Researcher: A tryptophan on a strand stands out in this arginine-rich site on a putative NAD(P)H nitroreductase from Gammaproteobacteria.

The target is: MDALTALTTRRSSAKLCAPAPDAQAMAHIVSAMLRAPDHALLRPWRYLQVEGEGLSALGEVFVQAMLKRDPQLTPEAQARYRNMPLRAPLMLIGILSPVEHPKVPVHEQLLSAGCGLHAALLTAHALGFGGIWRTGDLAEDAHVKQALGLAAHEQIVGFLYLGSVDGEMRDKPQPEAAAHVRQWP

The starting nanobody is: QVQLQESGGGLVQPGGSLRLSCAASGFAFRAESMYWVRQAPEKGLEWVSTIKADGRTKYYKESVKGRFTVSRDNAKNTLYLQMNSLKPEDAAQYYCATSDFGIFDGEFDYRGQGTQVTVSS

Modelled complex:
């Protein structure tokens, strides 16, 4: 897929199945991700790749996090949270590892890490895969962060699900450019 | 299985009020963020309001701030939207919604069938 087509047709796909991107496809995805704009070359990110039994282990982490929030969680609800990471055959977890710097504030470093995850999703799309970037309360959860080995100053940027698209891709309405872009002055 | 059922829509005059309800089941309602979204005819889905599990952290689309109040009753697994000072541009099908990890790319993992709000002079 050429670059302009990839950039203008990228969309999230929540219904994902096997096969995951293979090692060659993942090498392209990682290479693109690591080219994110990065002030002062700080590289304020790290990534966890989760697949196979690791997805099940993450599911148990999610169940424990949710049980701490609601100890009366039903077995049906627990099964749902346990299965959340299994919705795709592969997950990349983006982590902001901020670096104290006199001229690069943390919010710029967060933008760099976000650009990396977006580039990963875009490259997966260009290779014929699908993905979805998720966040939410589990991304901010102290138990999840501890289980994933985050330091106190680190934060989860997102859970990037990757796999083959399961079903038809449908076009989404495009926002009106005039509503968002105006000539200046 | 996650189930969401909206009710309380209807026809009102401009400046009127409605209170929407959403009955929820099949998930940990008291542990999840909940959302109100709406869709006018021939328009895309539009985010209206978010309320976190604590029932105290609330967010609103700018055009409804001060007019709409989201609330939840975790004992009854029910989400509410109090809509005051309704305007013609508020007319839409209103849905309650949730997602396993939060909001993604304009679609939610779960939403109900919706309830219609009509504002006519």
């Amino acid at each position: 897929m050429d670059a302009l087509t990839a950039l203008t047709t990228r969309r999230s796909s929540a219904k994902l199945c096997a096969p995951a991107p293979d090692a060659q496809a993942m090498a392209h995805i990682v290479s693109a991700m690591l080219r994110a704009p990065d002030h002062a070359l700080l590289r304020p990110w790290r990534y966890l790749q989760v697949e196979g039994e690791g997805l099940s282990a993450l599911g148990e982490v999610f169940v424990q996090a949710m049980l701490k929030r609601d100890p009366q969680l039903t077995p049906e609800a627990q099964a749902r949270y346990r299965n959340m990471p299994l919705r795709a055959p592969l997950m990349l977890i983006g982590i902001l590892s901020p670096v104290e710097h006199p001229k690069v504030p943390v919010h710029e470093q967060l933008l760099s890490a976000g650009c990396g995850l977006h580039a990963a999703l875009l490259t997966a799309h260009a290779l014929g895969f699908g993905g979805i970037w998720r966040t939410g309360d589990l991304a901010e959860d102290a138990h999840v962060k501890q289980a994933l080995g985050l330091a106190a100053h680190e934060q989860i940027v997102g859970f990037l699900y990757l796999g083959s698209v399961d079903g038809e891709m449908r076009d989404k309405p495009q926002p009106e450019a005039a509503a968002h872009v105006r000539q200046w002055p | 299985q996650v189930q969401l059922q909206e009710s309380g829509g209807g026809l009102v005059q401009p400046g009127g009020s409605l209170r929407l309800s959403c009955a929820a089941s099949g998930f940990a309602f008291r542990a999840e963020s909940m959302y109100w979204v709406r869709q006018a005819p021939e328009k895309g889905l539009e985010w209206v309001s978010t309320i976190k599990a604590d029932g105290r952290t609330k967010y609103y689309k700018e055009s409804v701030k001060g007019r709409f109040t989201v609330s939840r009753d975790n004992a009854k697994n029910t989400l509410y939207l109090q809509m005051n000072s309704l305007k013609p541009e508020d007319a839409a099908q209103y849905y309650c919604a949730t997602s396993d990890f939060g909001i993604f790319d304009g679609e939610f993992d779960y939403r109900g069938q919706g309830t219609q709000v009509t504002v006519s002079s």

How do they meet?

Modeller: Every structure and binding outcome here is computed rather than measured. With each chain numbered sequentially, the binder's CDR1 loop lies against target Arg69, Asp70 and Tyr81, while CDR3 aspartates pair with target Arg10, Arg87, Arg134 and Lys172.

Researcher: What comes of mutating the binder's alanine 28 to glycine and isoleucine 103 to phenylalanine?

Modeller: Predicted affinity rises, making this candidate the incumbent, the design we build on. Position 28 trades packing against target Tyr81 for a backbone hydrogen bond. Neither residue at 103 makes steady contact, and neither mutation can claim sole credit.

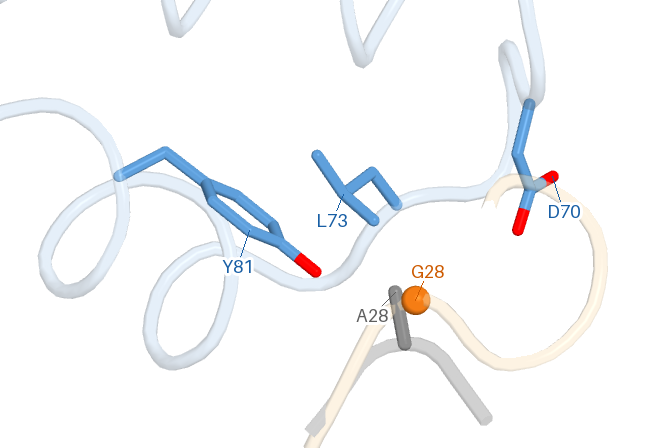
Alanine 28 to glycine near Asp70, Leu73 and Tyr81, with the old side chain gray, the new orange and target residues blue. In every panel, a dashed line is a polar contact in that particular model; the text goes by what most predictions agree on, which may be fewer bonds.

Researcher: And phenylalanine 104 to arginine, in CDR3?

Modeller: Predicted binding is about unchanged, so the incumbent stays. Either side chain rests against target Trp133, though binder Asp105 loses its salt bridge to target Arg10.

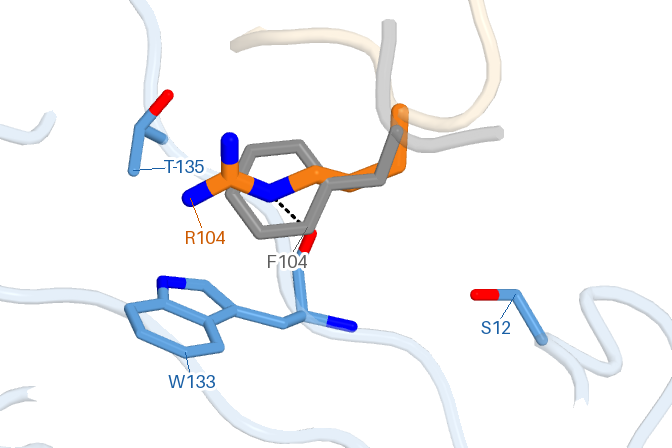
Phenylalanine 104 to arginine, with target Ser12, Trp133 and Thr135.

Researcher: Phenylalanine 27 to leucine, with glycine 102 to valine?

Modeller: This candidate is predicted to bind far worse. Both original residues only graze the target, and the variant cannot be placed reliably, so contacts offer no explanation.

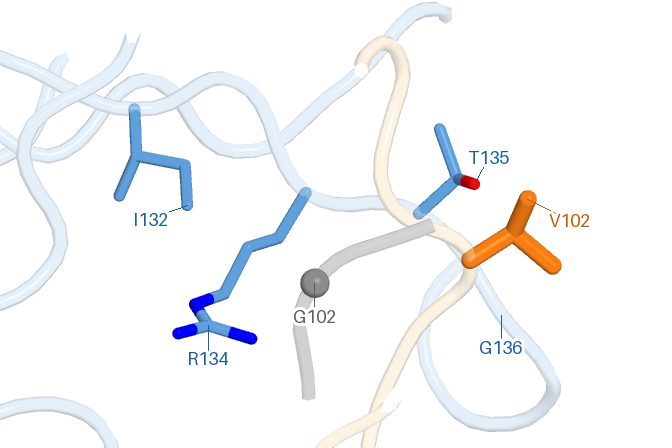
Glycine 102 to valine, overlaid on the earlier pose, with target Ile132, Arg134, Thr135 and Gly136.

Researcher: What about phenylalanine 104 to glutamate?

Modeller: Predicted affinity rises sharply, giving a new incumbent. Instead of leaning on target Trp133, Glu104 forms salt bridges with target Arg10 and Lys172 and hydrogen bonds with Ser12. Its carboxylate apparently suits this basic cluster, where it takes over from binder Asp105. Binder Phe103 also gains a backbone hydrogen bond to Ser12.

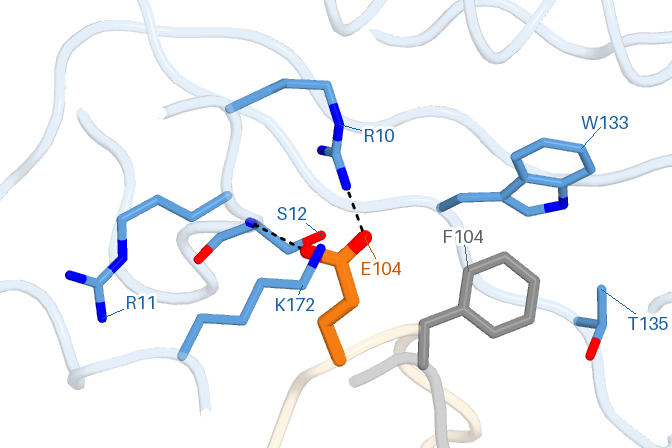
Phenylalanine 104 to glutamate, with target Arg10, Ser12, Trp133 and Lys172.

Researcher: Phenylalanine 27 to valine, plus phenylalanine 103 to lysine?

Modeller: Together they are predicted to weaken binding. Val27 settles against target Arg80. Lys103 keeps phenylalanine's contacts with target Trp133 but loses those with Ser12 and Thr135, so the ring may seat the loop better.

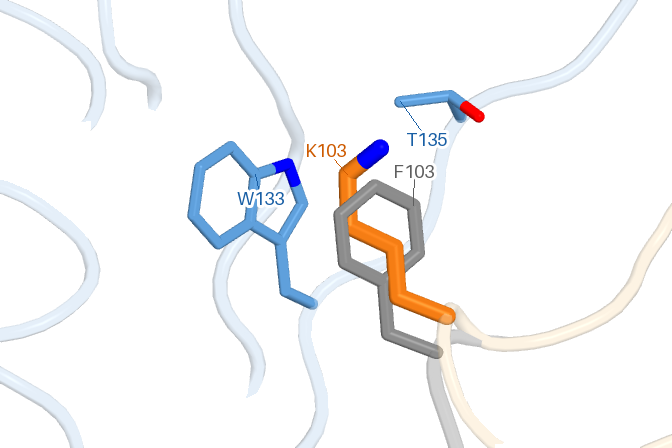
Phenylalanine 103 to lysine, with target Trp133 and Thr135.

Researcher: How do glycine 26 to serine and serine 33 to glycine fare in CDR1?

Modeller: Predicted affinity falls steeply. Position 26 stays peripheral, while position 33 loses both side-chain and backbone hydrogen bonds to target Asp137. That seems the likelier cause, though the mutations are not separated.

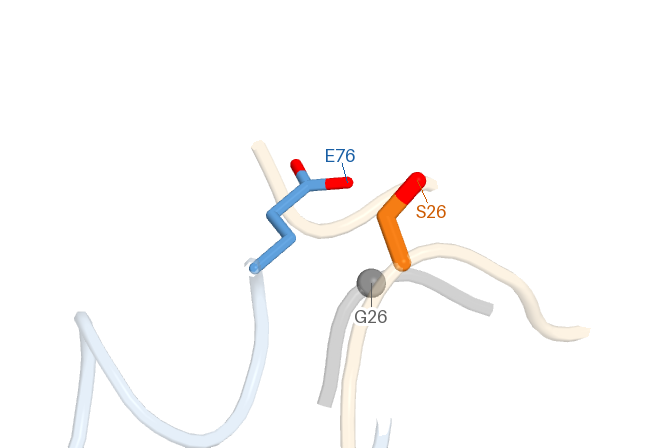
Glycine 26 to serine, with target Glu76.

Researcher: Alanine 31 to tryptophan?

Modeller: It is predicted to bind worse. Alanine nestles against target Met66 and Arg69, its backbone hydrogen bonding to the latter. Tryptophan loses that bond and gains one to target Asp70, while binder Arg30 loses its hold on Asp70 and Gln72. The bulk may displace its neighbor.

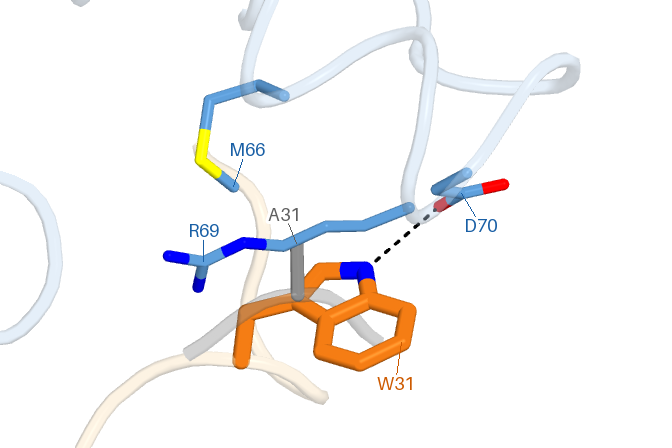
Alanine 31 to tryptophan, with target Met66, Arg69 and Asp70.

Researcher: Alanine 31 to glutamine, alongside aspartate 105 to tryptophan?

Modeller: Predicted binding is far weaker, with no dependable placement. The pair enlarges position 31 and removes the charge that Asp105 offers target Arg170; either could matter.

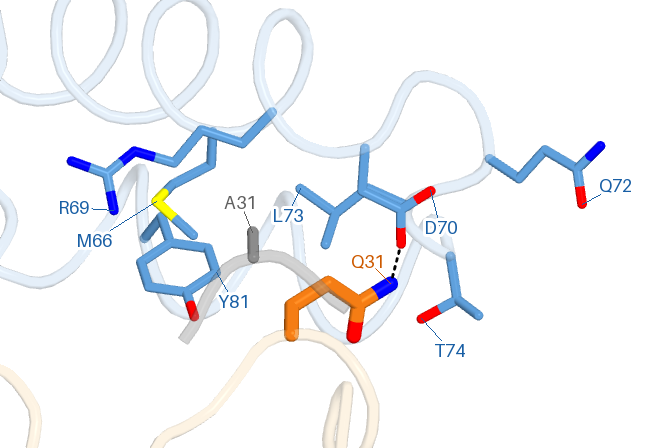
Alanine 31 to glutamine, with target Met66, Arg69, Asp70 and Tyr81.

Researcher: Suppose we take glutamate 104 to phenylalanine and aspartate 105 to glutamate?

Modeller: That candidate is predicted to bind much worse. Phe104 returns to target Trp133, and Glu105 leaves target Arg170 for Arg10 and Ser12. A lone acid apparently cannot do the work of the adjacent pair.

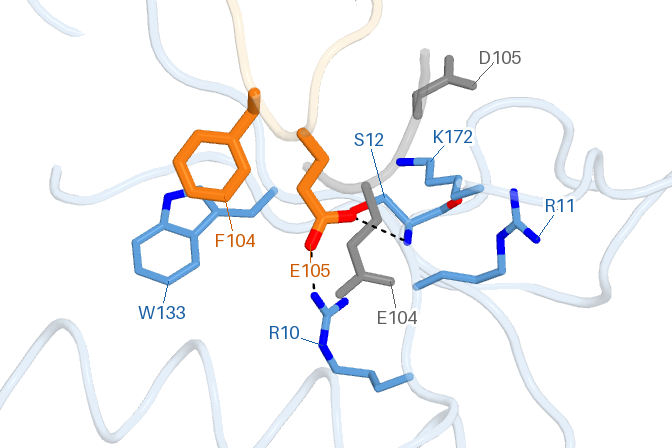
Glutamate 104 to phenylalanine and aspartate 105 to glutamate, with the old binder overlaid on the new pose near target Arg10, Ser12 and Trp133.

Researcher: Alanine 31 to arginine?

Modeller: Predicted affinity drops heavily. No trustworthy pose emerges, but a long, positive side chain plausibly fits poorly where alanine meets target Met66 and Arg69.

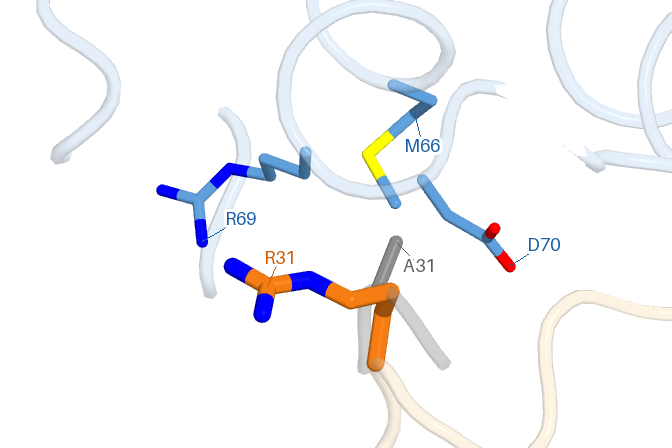
Alanine 31 to arginine, with target Met66, Arg69 and Asp70.

Researcher: Glutamate 104 to arginine, with aspartate 105 to glutamate?

Modeller: These are predicted to weaken binding greatly. The pose shifts: Arg104 lies against target Trp133, while Glu105 abandons target Arg170 to take over Arg10 and Lys172. Again, losing an acid looks costly.

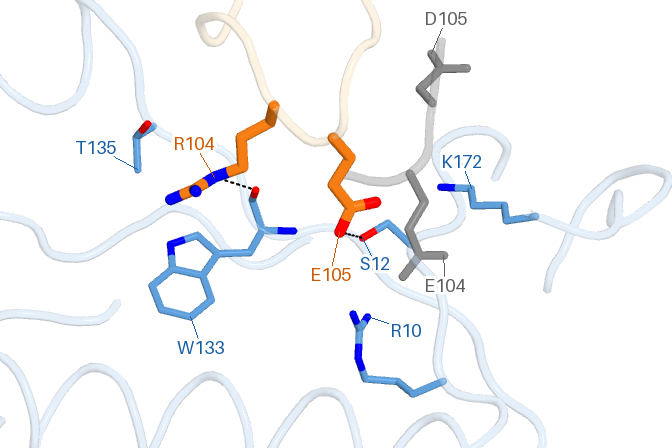
Glutamate 104 to arginine and aspartate 105 to glutamate, with the old binder overlaid on the new pose near target Arg10, Trp133 and Lys172.

Researcher: Phenylalanine 27 to asparagine and aspartate 100 to arginine?

Modeller: The candidate is predicted to bind far worse. Asn27 gains packing with target Thr74 and Ala77, but reversing the charge at 100 removes salt bridges to target Arg80 and Arg87. Another arginine there is probably repelled.

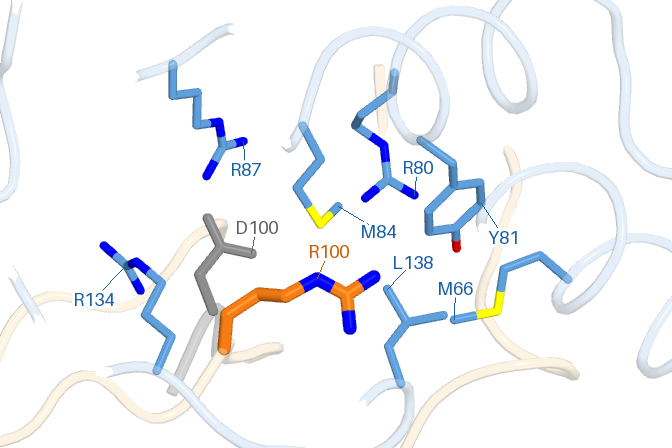
Aspartate 100 to arginine, with target Arg80, Met84, Arg87 and Arg134.

Researcher: Arginine 30 to tyrosine, plus alanine 31 to aspartate?

Modeller: Predicted affinity falls a long way, and the pose is uncertain. Removing Arg30's salt bridge to target Asp70 while adding an acid nearby may turn attraction into repulsion.

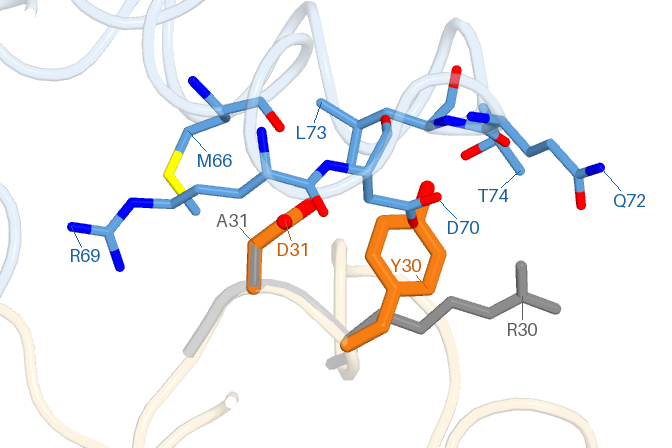
Arginine 30 to tyrosine and alanine 31 to aspartate, overlaid on the earlier pose, with target Met66, Arg69, Asp70 and Gln72.

Researcher: Phenylalanine 101 to glycine and tyrosine 110 to glutamate?

Modeller: This pair is predicted to strengthen binding greatly, and the candidate becomes the incumbent. Gly101 sheds the ring's packing but keeps the backbone hydrogen bond to target Thr135. Glu110 forms a salt bridge with target Arg80, where tyrosine only rested. Binder Glu32 also pairs with Arg80, binder Asp100 shifts its salt bridging to target Arg134, and binder Lys52 reaches target Glu140. Better charge matching may explain the gain, but neither mutation is tested alone.

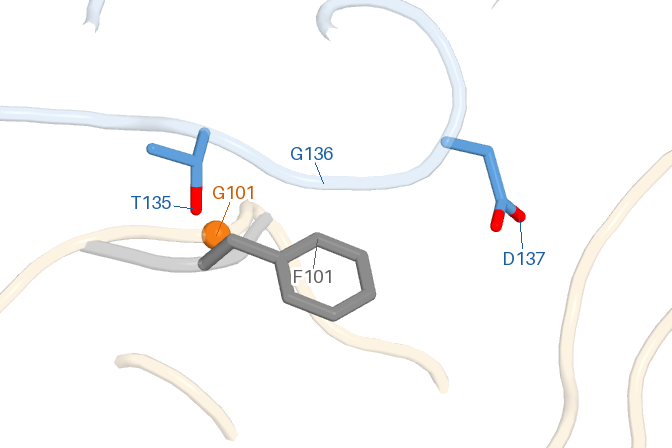
Phenylalanine 101 to glycine, with target Thr135, Gly136 and Asp137.

Researcher: Glutamate 32 to arginine, with serine 33 to valine?

Modeller: Predicted binding weakens markedly. Arg32 still hydrogen bonds to target Tyr81, but puts a like charge beside Arg80 in place of a salt bridge. Valine loses serine's bonds to target Asp137.

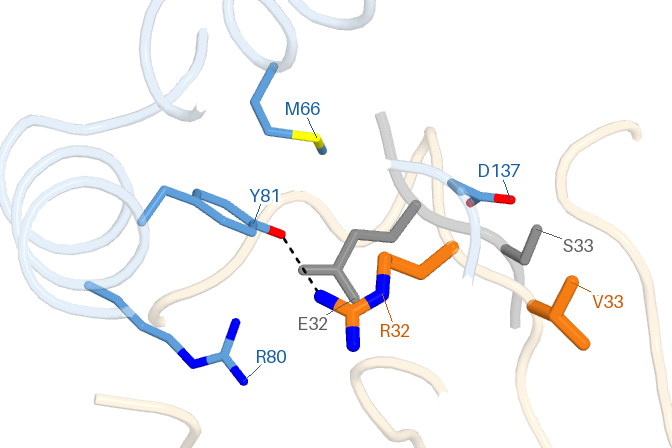
Glutamate 32 to arginine and serine 33 to valine, with target Met66, Arg80, Tyr81 and Asp137.

Researcher: Phenylalanine 103 to tyrosine and glutamate 104 to lysine?

Modeller: Predicted affinity falls sharply. Tyr103 moves to target Ile132 and Arg134, and Lys104 takes its place on Trp133, giving up glutamate's salt bridges to target Arg10 and Lys172. The loop seems to slip along the strand.

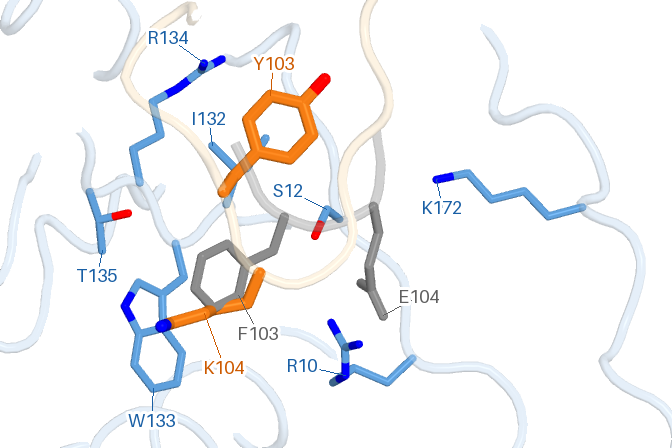
Phenylalanine 103 to tyrosine and glutamate 104 to lysine, with target Arg10, Ile132, Trp133, Arg134 and Lys172.

Researcher: Which design comes out best?

Modeller: The one carrying Gly28, Gly101, Phe103, Glu104 and Glu110. It is predicted to bind far better than the start, with a confidently modelled interface.

Its sequence is: QVQLQESGGGLVQPGGSLRLSCAASGFGFRAESMYWVRQAPEKGLEWVSTIKADGRTKYYKESVKGRFTVSRDNAKNTLYLQMNSLKPEDAAQYYCATSDGGFEDGEFDERGQGTQVTVSS

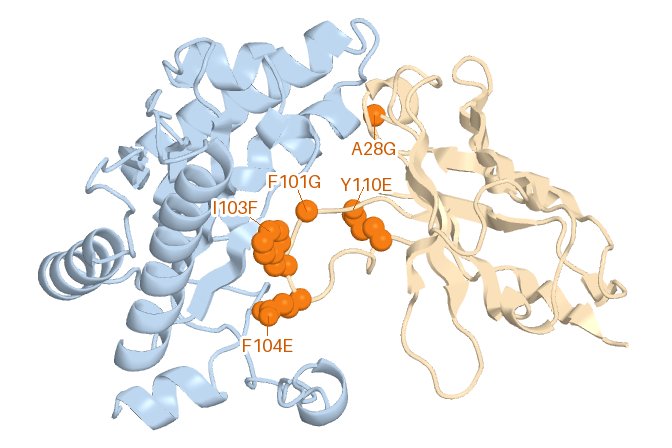
The final complex, with the target pale blue, the binder pale orange and side chains that differ from the start as orange spheres.

Researcher: So what does this target want from a binder?

Modeller: The predictions favor an acidic CDR3. The clearest case is Glu104, facing target Arg10, Ser12 and Lys172. Binder Asp100, Asp105 and Glu110 meet target Arg134, Arg170 and Arg80 respectively, though their support comes from paired mutations. Binder Gly101 and Phe103 bond backbone to backbone with target Thr135 and Trp133, the aromatic ring adding packing.

In CDR1, they favor a small residue at 31 and, less certainly, arginine at 30 beside target Asp70, an acid at 32 for target Arg80, and serine at 33 for target Asp137. They disfavor bulk at 31 and replacing the acids at 32, 100 or 104 with positive side chains.